# Tuning a nanobody against a ChrR-like cupin

The target, a ChrR-like cupin domain-containing protein from Polyangiales (possibly just one domain of it): MELSVLRAHPDGGLTFLVRMREGARAERHGHPGGEETYVLTGKLRIDRRVDASNEPQPDATLSAGEYFFAPVGEVHEGFAVEETTFLVVAPGGIARP

The starting nanobody (VHH): QVQLVESGGGLVQAGGSLRLSCAASGFTFSILAAHWYRQAPGKEREWVAAIIIERGTTHYADSVKGRFTISRDNAKNTVYLQMNSLKPEDTAVYYCNVIELDSSLTQDNYWGQGTQVTVSA

A model of the two together, with the target as the first chain:
């Protein structure tokens, strides 16, 4: 997994690019200010999702050009179905669950 | 253990200059970004400037643009704020904040205790 930070937000959040090789996993993490994800290339599955009320949510699989929003309080993982590059905007940063 | 040591504050006449330092130690991963914030008595904390450590990219609040410069020395794990053309309105406690991201993309934020800057008319 490779990271490139593009912007550090005044509120402590980040905007960054991620490159994951095929079969890589972004481990379980939380989103104190929510998270926007936009896939540039490849295919990313956002899975093992639970919302702020600890309710399971269905998997989201994103191809190039597709967008996903994780609401405040969601905890999930990410899986690279193939080599994937994606943009993340995380206003409150990324936290442990 | 993570430590941030801020220094360089003091009393200065309007139009003068100060350089603040924030020396960081004890991190497990690389520092990715740093901010300066300030807080005047009775006011909310105000964002001043940000730097992306790897790229050197900087951003500033409009109130300080053209007068303040954030920079870093990666060999020393130190972030600086050069403050020129100081005004009485710049009087505040200045806080350094640094951001670390671990291999799980978990973000940790660390804060210094602050350094006082006082600008007299």
């Amino acid at each position: 997994m490779e990271l490139s930070v593009l912007r550090a937000h005044p509120d402590g959040g980040l905007t960054f690019l991620v490159r994951m090789r095929e079969g890589a996993r972004a481990e379980r993490h939380g989103h104190p200010g929510g998270e926007e994800t936009y896939v540039l290339t490849g295919k990313l599955r956002i899975d093992r999702r639970v919302d702020a009320s600890n309710e399971p949510q269905p998997d989201a699989t994103l191809s190039a050009g597709e967008y996903f929003f994780a609401p405040v309080g969601e905890v999930h993982e990410g899986f690279a179905v193939e080599e994937t590059t994606f943009l993340v905007v995380a206003p409150g940063g990324i936290a442990r669950p | 253990q993570v430590q941030l040591v801020e220094s360089g504050g003091g009393l200065v006449q309007a139009g003068g200059s100060l350089r603040l330092s924030c020396a960081a130690s004890g991190f497990t991963f690389s520092i990715l970004a740093a901010h300066w914030y300030r807080q005047a008595p009775g006011k909310e904390r105000e964002w001043v400037a940000a730097i992306i450590i790897e790229r050197g990219t900087t951003h500033y609040a409009d109130s300080v643009k053209g007068r303040f410069t954030i920079s870093r020395d990666n060999a020393k794990n130190t972030v600086y704020l050069q403050m020129n053309s100081l005004k009485p309105e710049d009087t505040a406690v200045y806080y350094c904040n640094v951001i670390e991201l671990d291999s799980s993309l978990t973000q940790d934020n660390y804060w210094g205790q602050g350094t006082q800057v006082t600008v007299s008319a």

The site centers on the target's N-terminal strand and the loop after it, together with Leu14 and the stretch from Ile94 to Arg96. The binder's CDR1 and CDR2 lie along target Val5 to His9, its framework covers target Pro10, and CDR3 reaches target Leu3, Leu14 and Ile94 to Arg96.

Numbering is sequential along each chain, and all mutations are in the binder. Every structure and binding outcome here is computed, and nothing has been measured.

## Mutant 1

If Leu105Gly and Thr106Trp are applied to the starting design, binding is predicted to stay flat. Glycine gives up leucine's packing on target Met1, Leu3 and Ile94. Tryptophan keeps threonine's contacts, adds target His29 and Pro97, and hydrogen-bonds to the target's Arg28 backbone. Loss and gain may cancel, and the start remains the running best.

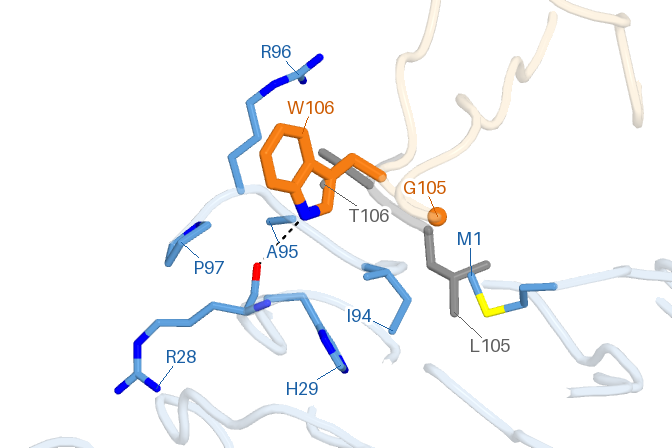
Leu105Gly and Thr106Trp (old side chains gray, new ones orange) near target Met1, His29, Ile94 and Arg96 (blue). The close-ups each come from a single predicted structure, whose polar contacts are dashed; the text goes by what most predictions agree on, which may be fewer bonds.

## Mutant 2

Flag on Leu105Tyr with Thr106Val: a predicted affinity gain. Tyrosine keeps target Met1 and Ile94, reaches Phe16, Ala26 and His29, and hydrogen-bonds to target Glu35. A ring with a polar tip plausibly suits this greasy pocket with its carboxylate, although the paired change prevents sole credit. Val106 packs on target Arg96, which loses its salt bridge to binder Asp102, and binder Ser104 gains a backbone hydrogen bond with target Glu27. Both mutations enter the running best.

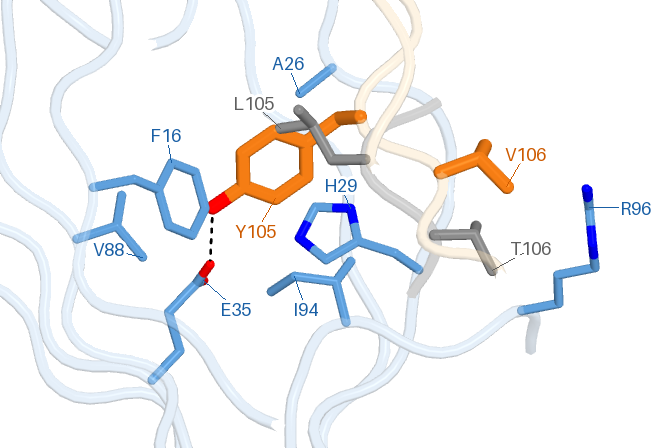
Leu105Tyr and Thr106Val with target Phe16, His29, Glu35 and Arg96.

## Mutant 3

For Tyr105Leu with Val106Gly, the model expects binding to fall. Leucine touches target Met1, Leu3 and Phe16 but loses Ala26, His29, Ile94 and the Glu35 bond. Gly106 trades packing on target Arg96 for a backbone hydrogen bond. Binder Asp102 regains its salt bridge, apparently too little to offset the emptier pocket. Tyr105 and Val106 stay.

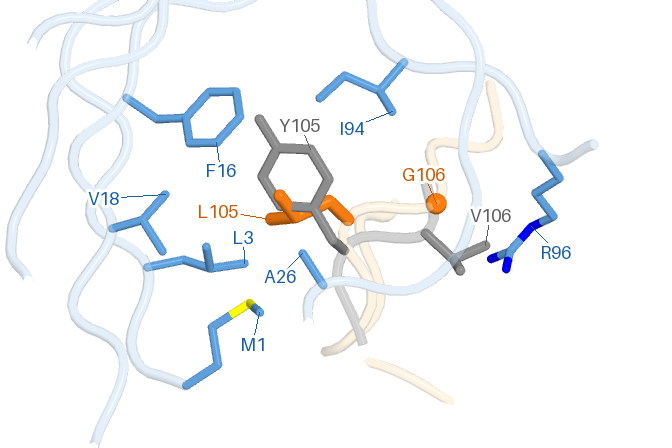
Tyr105Leu and Val106Gly with target Met1, Leu3, Phe16 and Arg96.

## Mutant 4

Taken on its own, the pair Leu32Val and Ala33Val appears to favor predicted binding. Val32 holds target Val5 as leucine did. Val33 rests against target Ala8, which alanine only grazed, while binder His35 loses that contact. A small branched side chain may fit the strand more snugly. Both valines join the running best.

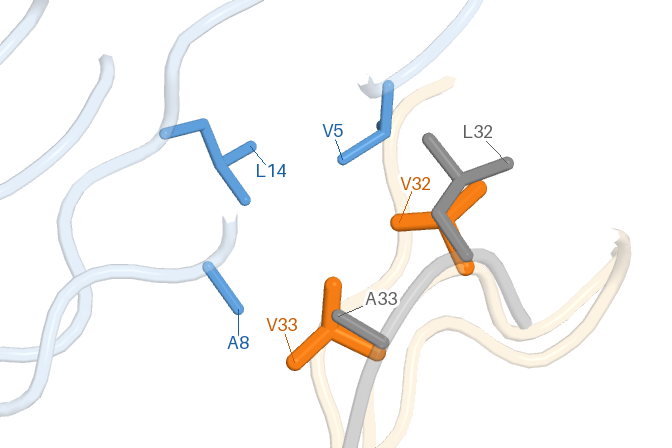
Leu32Val and Ala33Val with target Val5, Ala8 and Leu14.

## Mutant 5

With Asp102Glu and Tyr105Phe applied, computed binding goes down. The longer Glu102 forms a salt bridge with target Arg96. Phenylalanine packs more widely than tyrosine, adding target Leu3, Val18 and Phe86, but has no hydroxyl for target Glu35. That bond may matter more than extra packing. Neither mutation is kept.

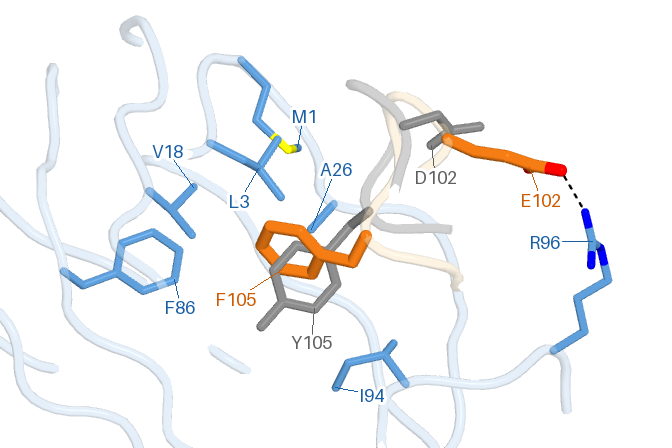
Asp102Glu and Tyr105Phe with target Leu3, Val18, Phe86 and Arg96.

## Mutant 6

Ile99Arg with Asp102Val is flagged for a large predicted affinity loss. Arginine still touches target Leu14 and hydrogen-bonds to the Gly12 backbone, but it puts a charge where isoleucine offered a nonpolar surface, a likely cost. Position 102 makes little contact before or after. Binder Leu101 also leaves target Leu3 and Phe16, suggesting a shifted CDR3. The pair is dropped.

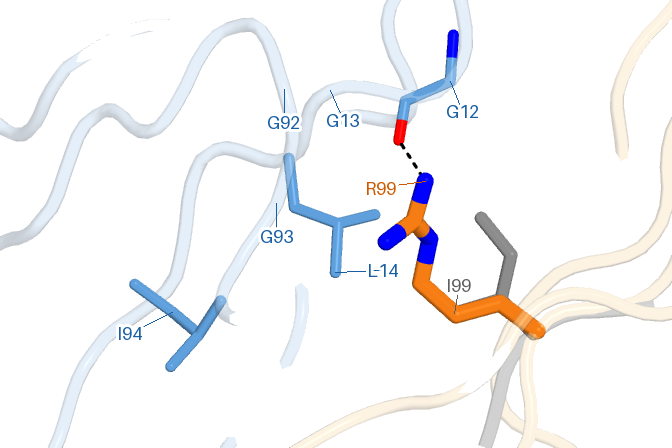
Ile99Arg with target Gly12, Leu14 and Ile94.

## Mutant 7

For Ser103His with Asp108Gly, binding is expected to fall. His103 hydrogen-bonds to the backbone of target Met1, which serine only brushed. Gly108 loses aspartate's salt bridge to target Arg96 and may loosen the loop. The contacts don't settle which mutation costs more, and neither is kept.

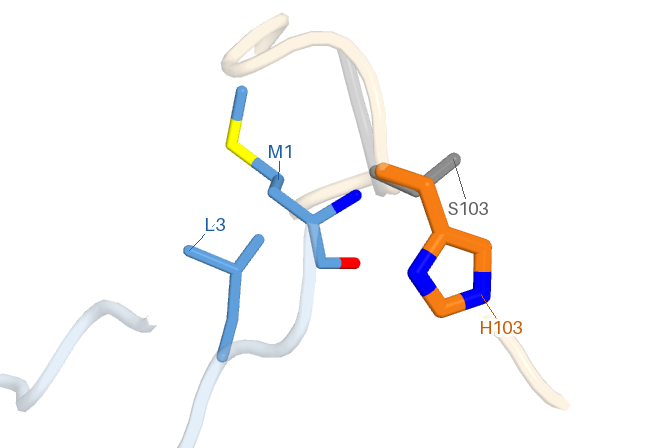
Ser103His with target Met1 and Leu3.

## Mutant 8

Taken together, Ile99Ser and Ser104Val appear to disfavor binding in the prediction. Val104 preserves serine's packing and backbone bond with target Glu27. Ser99 lets go of target Gly12 and Leu14, making it the likelier cause. With the arginine result, this suggests position 99 needs nonpolar bulk. The running best stands.

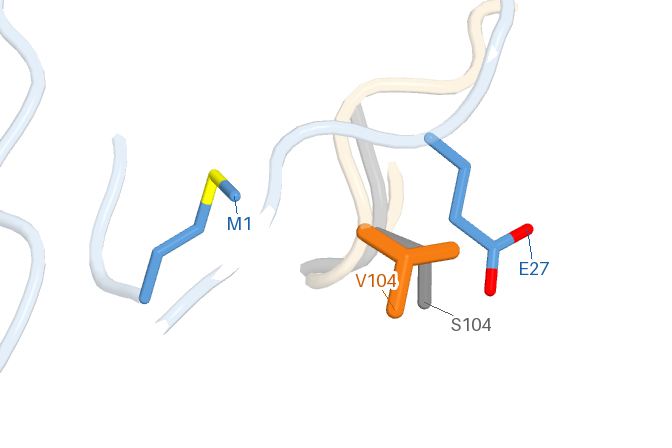
Ser104Val with target Met1 and Glu27.

## Mutant 9

If His35Trp and Tyr105Phe go in, binding is predicted to go down. Trp35 keeps the hydrogen bond to the target's His9 backbone and adds packing on Ala8, Gly12 and Leu14, while binder Ile99 and Leu101 lose contacts. Phe105 again cannot bond to target Glu35. Both phenylalanine mutants falling points toward the hydroxyl, though neither isolates it. Both mutations are dropped.

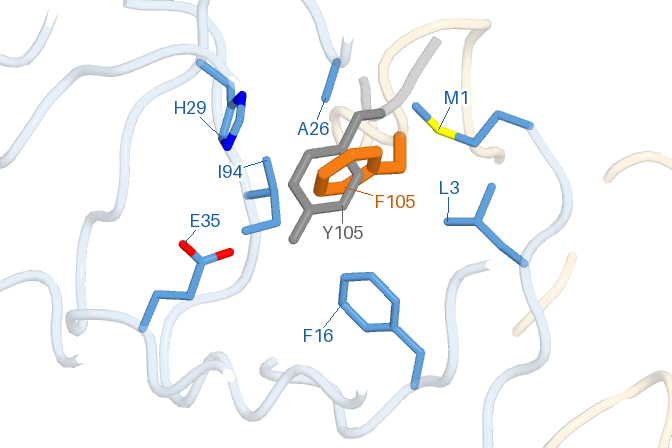
Tyr105Phe with target Phe16, His29, Glu35 and Ile94.

## Mutant 10

Flag on Val106Leu with Asp108Asn: no real change in predicted affinity. Leu106 keeps target Arg96 and adds Glu27, while neutral Asn108 loses the salt bridge to that arginine. Either the new packing compensates or the bridge is worth little, so its loss may not explain mutant 7. Neither mutation is adopted.

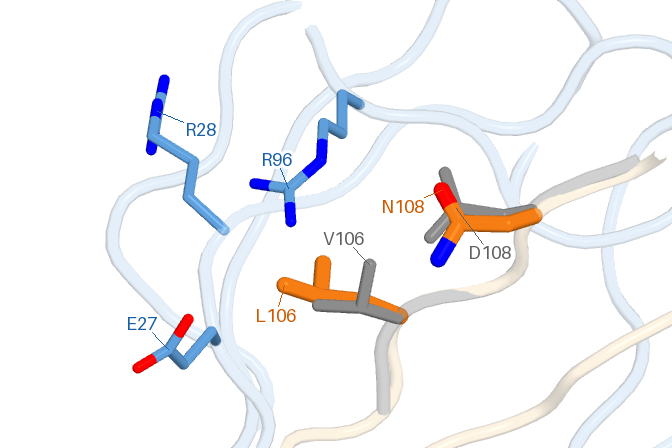
Val106Leu and Asp108Asn with target Glu27, Arg28 and Arg96.

## Mutant 11

For Leu101Ser with Ser104Gln, the model expects binding to hold. Ser101 gives up packing on target Leu3 and Phe16, and Gln104 touches target Glu27 without the backbone bond. New contacts, including binder Asp102's bridge to target Arg96, may compensate. Neither lost interaction looks essential, but the running best is unchanged.

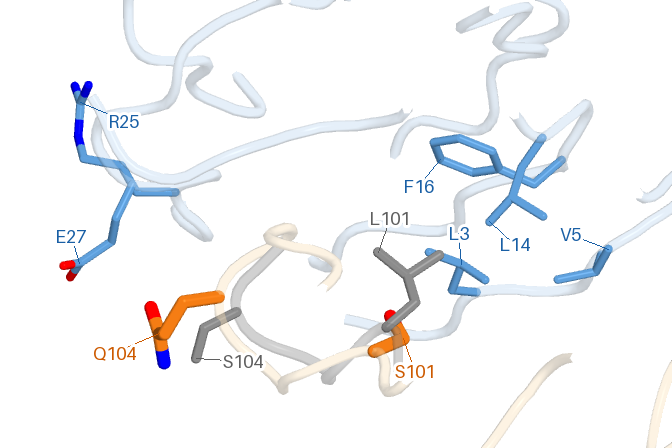
Leu101Ser and Ser104Gln with target Leu3, Phe16 and Glu27.

## Mutant 12

As a pair, Val33Gly and Ile52Gln appear to strongly disfavor predicted binding. The complex cannot be placed reliably, so there are no new contacts to read. Val33 covered target Ala8, and Ile52 lay along target Val5 to Arg7. Removing one side chain and making the other polar plausibly undoes the grip on this strand. Both are dropped.

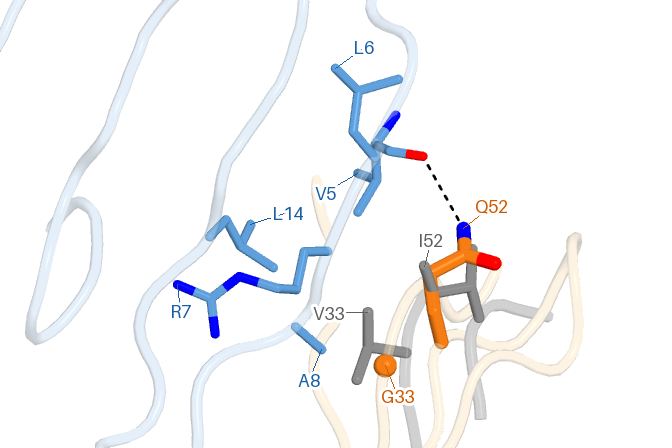
Val33Gly and Ile52Gln with target Val5, Leu6, Arg7 and Ala8.

## Mutant 13

Apply Val33Phe and His35Ser, and computed binding goes down sharply. Again no trustworthy binding mode emerges. Phenylalanine may be too large for valine's place against target Ala8, and serine may be too short for histidine's bond to the target's His9 backbone. Val33 and His35 stay.

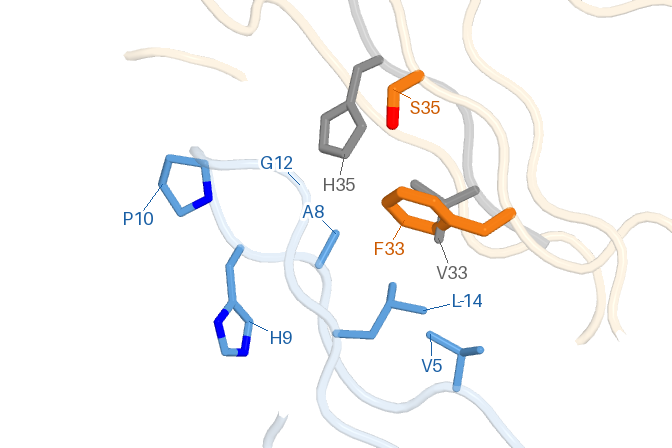
Val33Phe and His35Ser with target Ala8, His9 and Leu14.

## Mutant 14

Ser104Ile with Tyr105Val is flagged for a predicted affinity loss. Ile104 still packs against target Glu27 but loses the backbone bond. Val105 reaches only target Leu3 and Phe16, abandoning His29, Ile94 and Glu35. Mutant 11 tolerated losing that backbone bond, so the underfilled pocket is the likelier problem. Neither is kept.

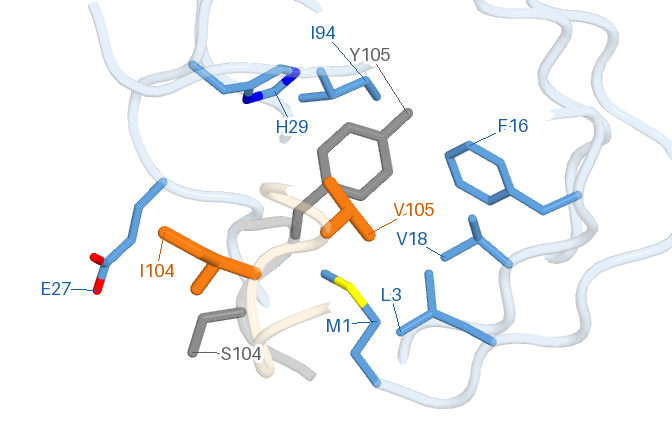
Ser104Ile and Tyr105Val with target Leu3, Phe16, Glu27 and His29.

## Mutant 15

For Ala34Val with Ala50Pro, the model expects binding to rise. Pro50 packs against target Ala8, which alanine scarcely reached. Position 34 has no lasting target contact in either form, so any effect is probably indirect. Binder Trp47 gains target His9, binder Glu54 bonds to target Ser4, and binder Tyr37 moves its hydrogen bond from the target's Pro10 backbone to Asp11's. The strand seems better seated, and both mutations join the running best.

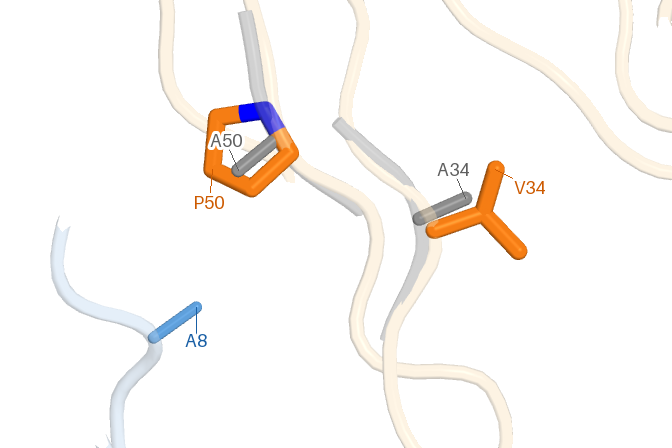
Ala34Val and Ala50Pro with target Ala8.

## Mutant 16

Taken on its own, the pair Glu100Arg and Asn109Ser appears binding-neutral in the prediction. Glu100 had no stable target contact, and arginine brings a like charge near target Arg96 without evident net cost. Ser109 loses only a glancing touch on target Gly12. Both positions look peripheral, and neither mutation is adopted.

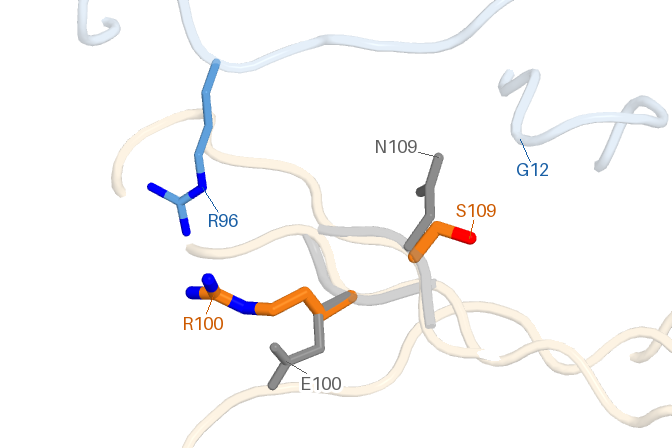
Glu100Arg and Asn109Ser with target Gly12 and Arg96.

## Mutant 17

If Arg55Asn and Tyr105Asn are applied, binding is predicted to go down steeply. The shorter Asn55 loses arginine's hydrogen bonds to target Ser4 and the Val5 backbone. Asn105 touches only target Leu3 and misses Glu35, so polarity without reach seems no substitute for tyrosine. Two separate patches weaken at once, and both mutations are dropped.

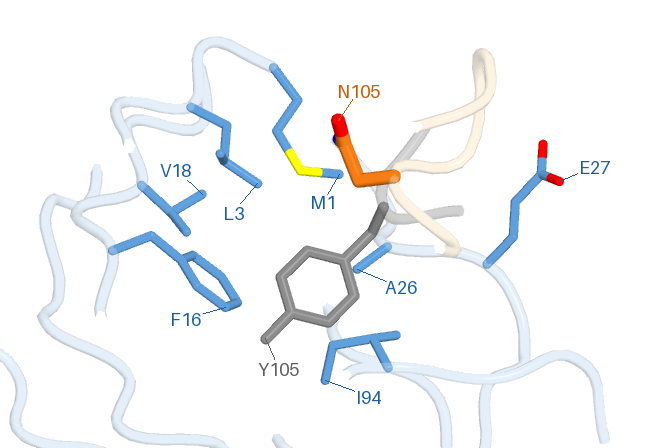
Tyr105Asn with target Leu3, Phe16, Ala26 and Ile94.

## Mutant 18

Flag on Ile52Val with Ser103Asn: a large predicted affinity loss. Val52 touches target Val5 and Arg7 just as isoleucine did. Asn103 loses the backbone hydrogen bond serine now makes with target Met1, and binder Ser104 loses its own with target Glu27. The CDR3 tip may have shifted, but the contacts don't explain so big a drop. Neither is kept.

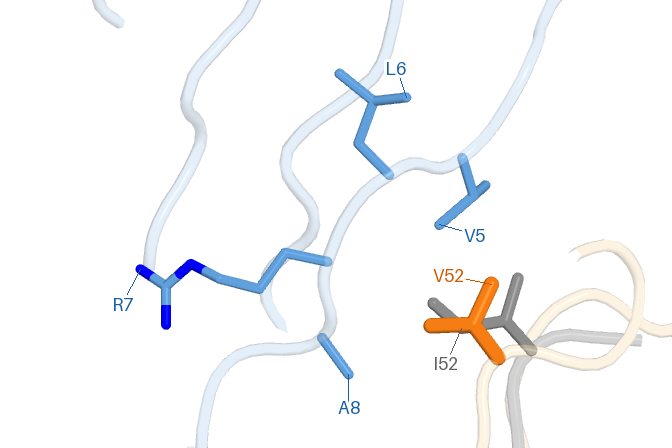
Ile52Val with target Val5, Leu6, Arg7 and Ala8.

## The resulting design

The overall best is mutant 15: QVQLVESGGGLVQAGGSLRLSCAASGFTFSIVVVHWYRQAPGKEREWVAPIIIERGTTHYADSVKGRFTISRDNAKNTVYLQMNSLKPEDTAVYYCNVIELDSSYVQDNYWGQGTQVTVSA

It carries Leu32Val, Ala33Val, Ala34Val, Ala50Pro, Leu105Tyr and Thr106Val. Its predicted binding is far better than the start's, and its interface is modelled with confidence.

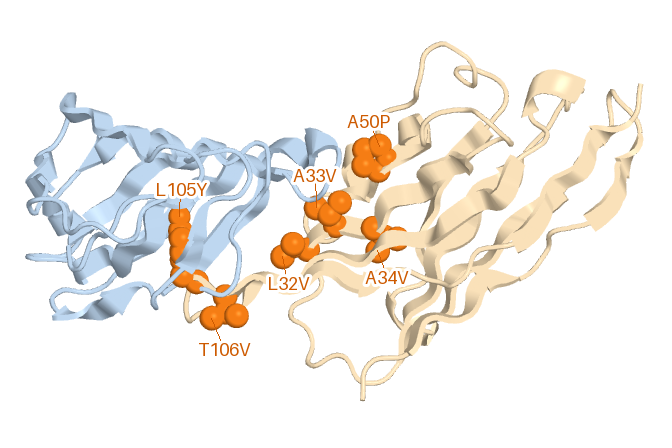
The final complex, with the target pale blue, the binder pale orange and the mutated side chains as orange spheres.

## What this target wants

The predictions favor tyrosine at binder position 105, with its ring among target Phe16, Ala26, His29 and Ile94 and its hydroxyl on target Glu35. Every mutant that replaces it fares worse, though always alongside a second mutation.

Along the target's Val5 to Ala8 strand, they favor compact nonpolar side chains: binder Val32, Val33, Pro50 and Ile52. Polar support comes from binder Glu54 and Arg55 at target Ser4, and from framework Tyr37 and Arg45 at target Asp11. In CDR3, they favor nonpolar Ile99 against target Leu14, and small Ser103 beside target Met1.

The mutations to avoid, judging from these pairs, are glycine or a large ring at binder position 33, polar or charged residues at 99, larger ones at 103, and shortening or polar swaps at 52. Binder His35 and Arg55 are also best left alone. Positions 100, 101, 104, 106 and 109 look more forgiving. Extra packing or a salt bridge to target Arg96 does not reliably improve predicted binding.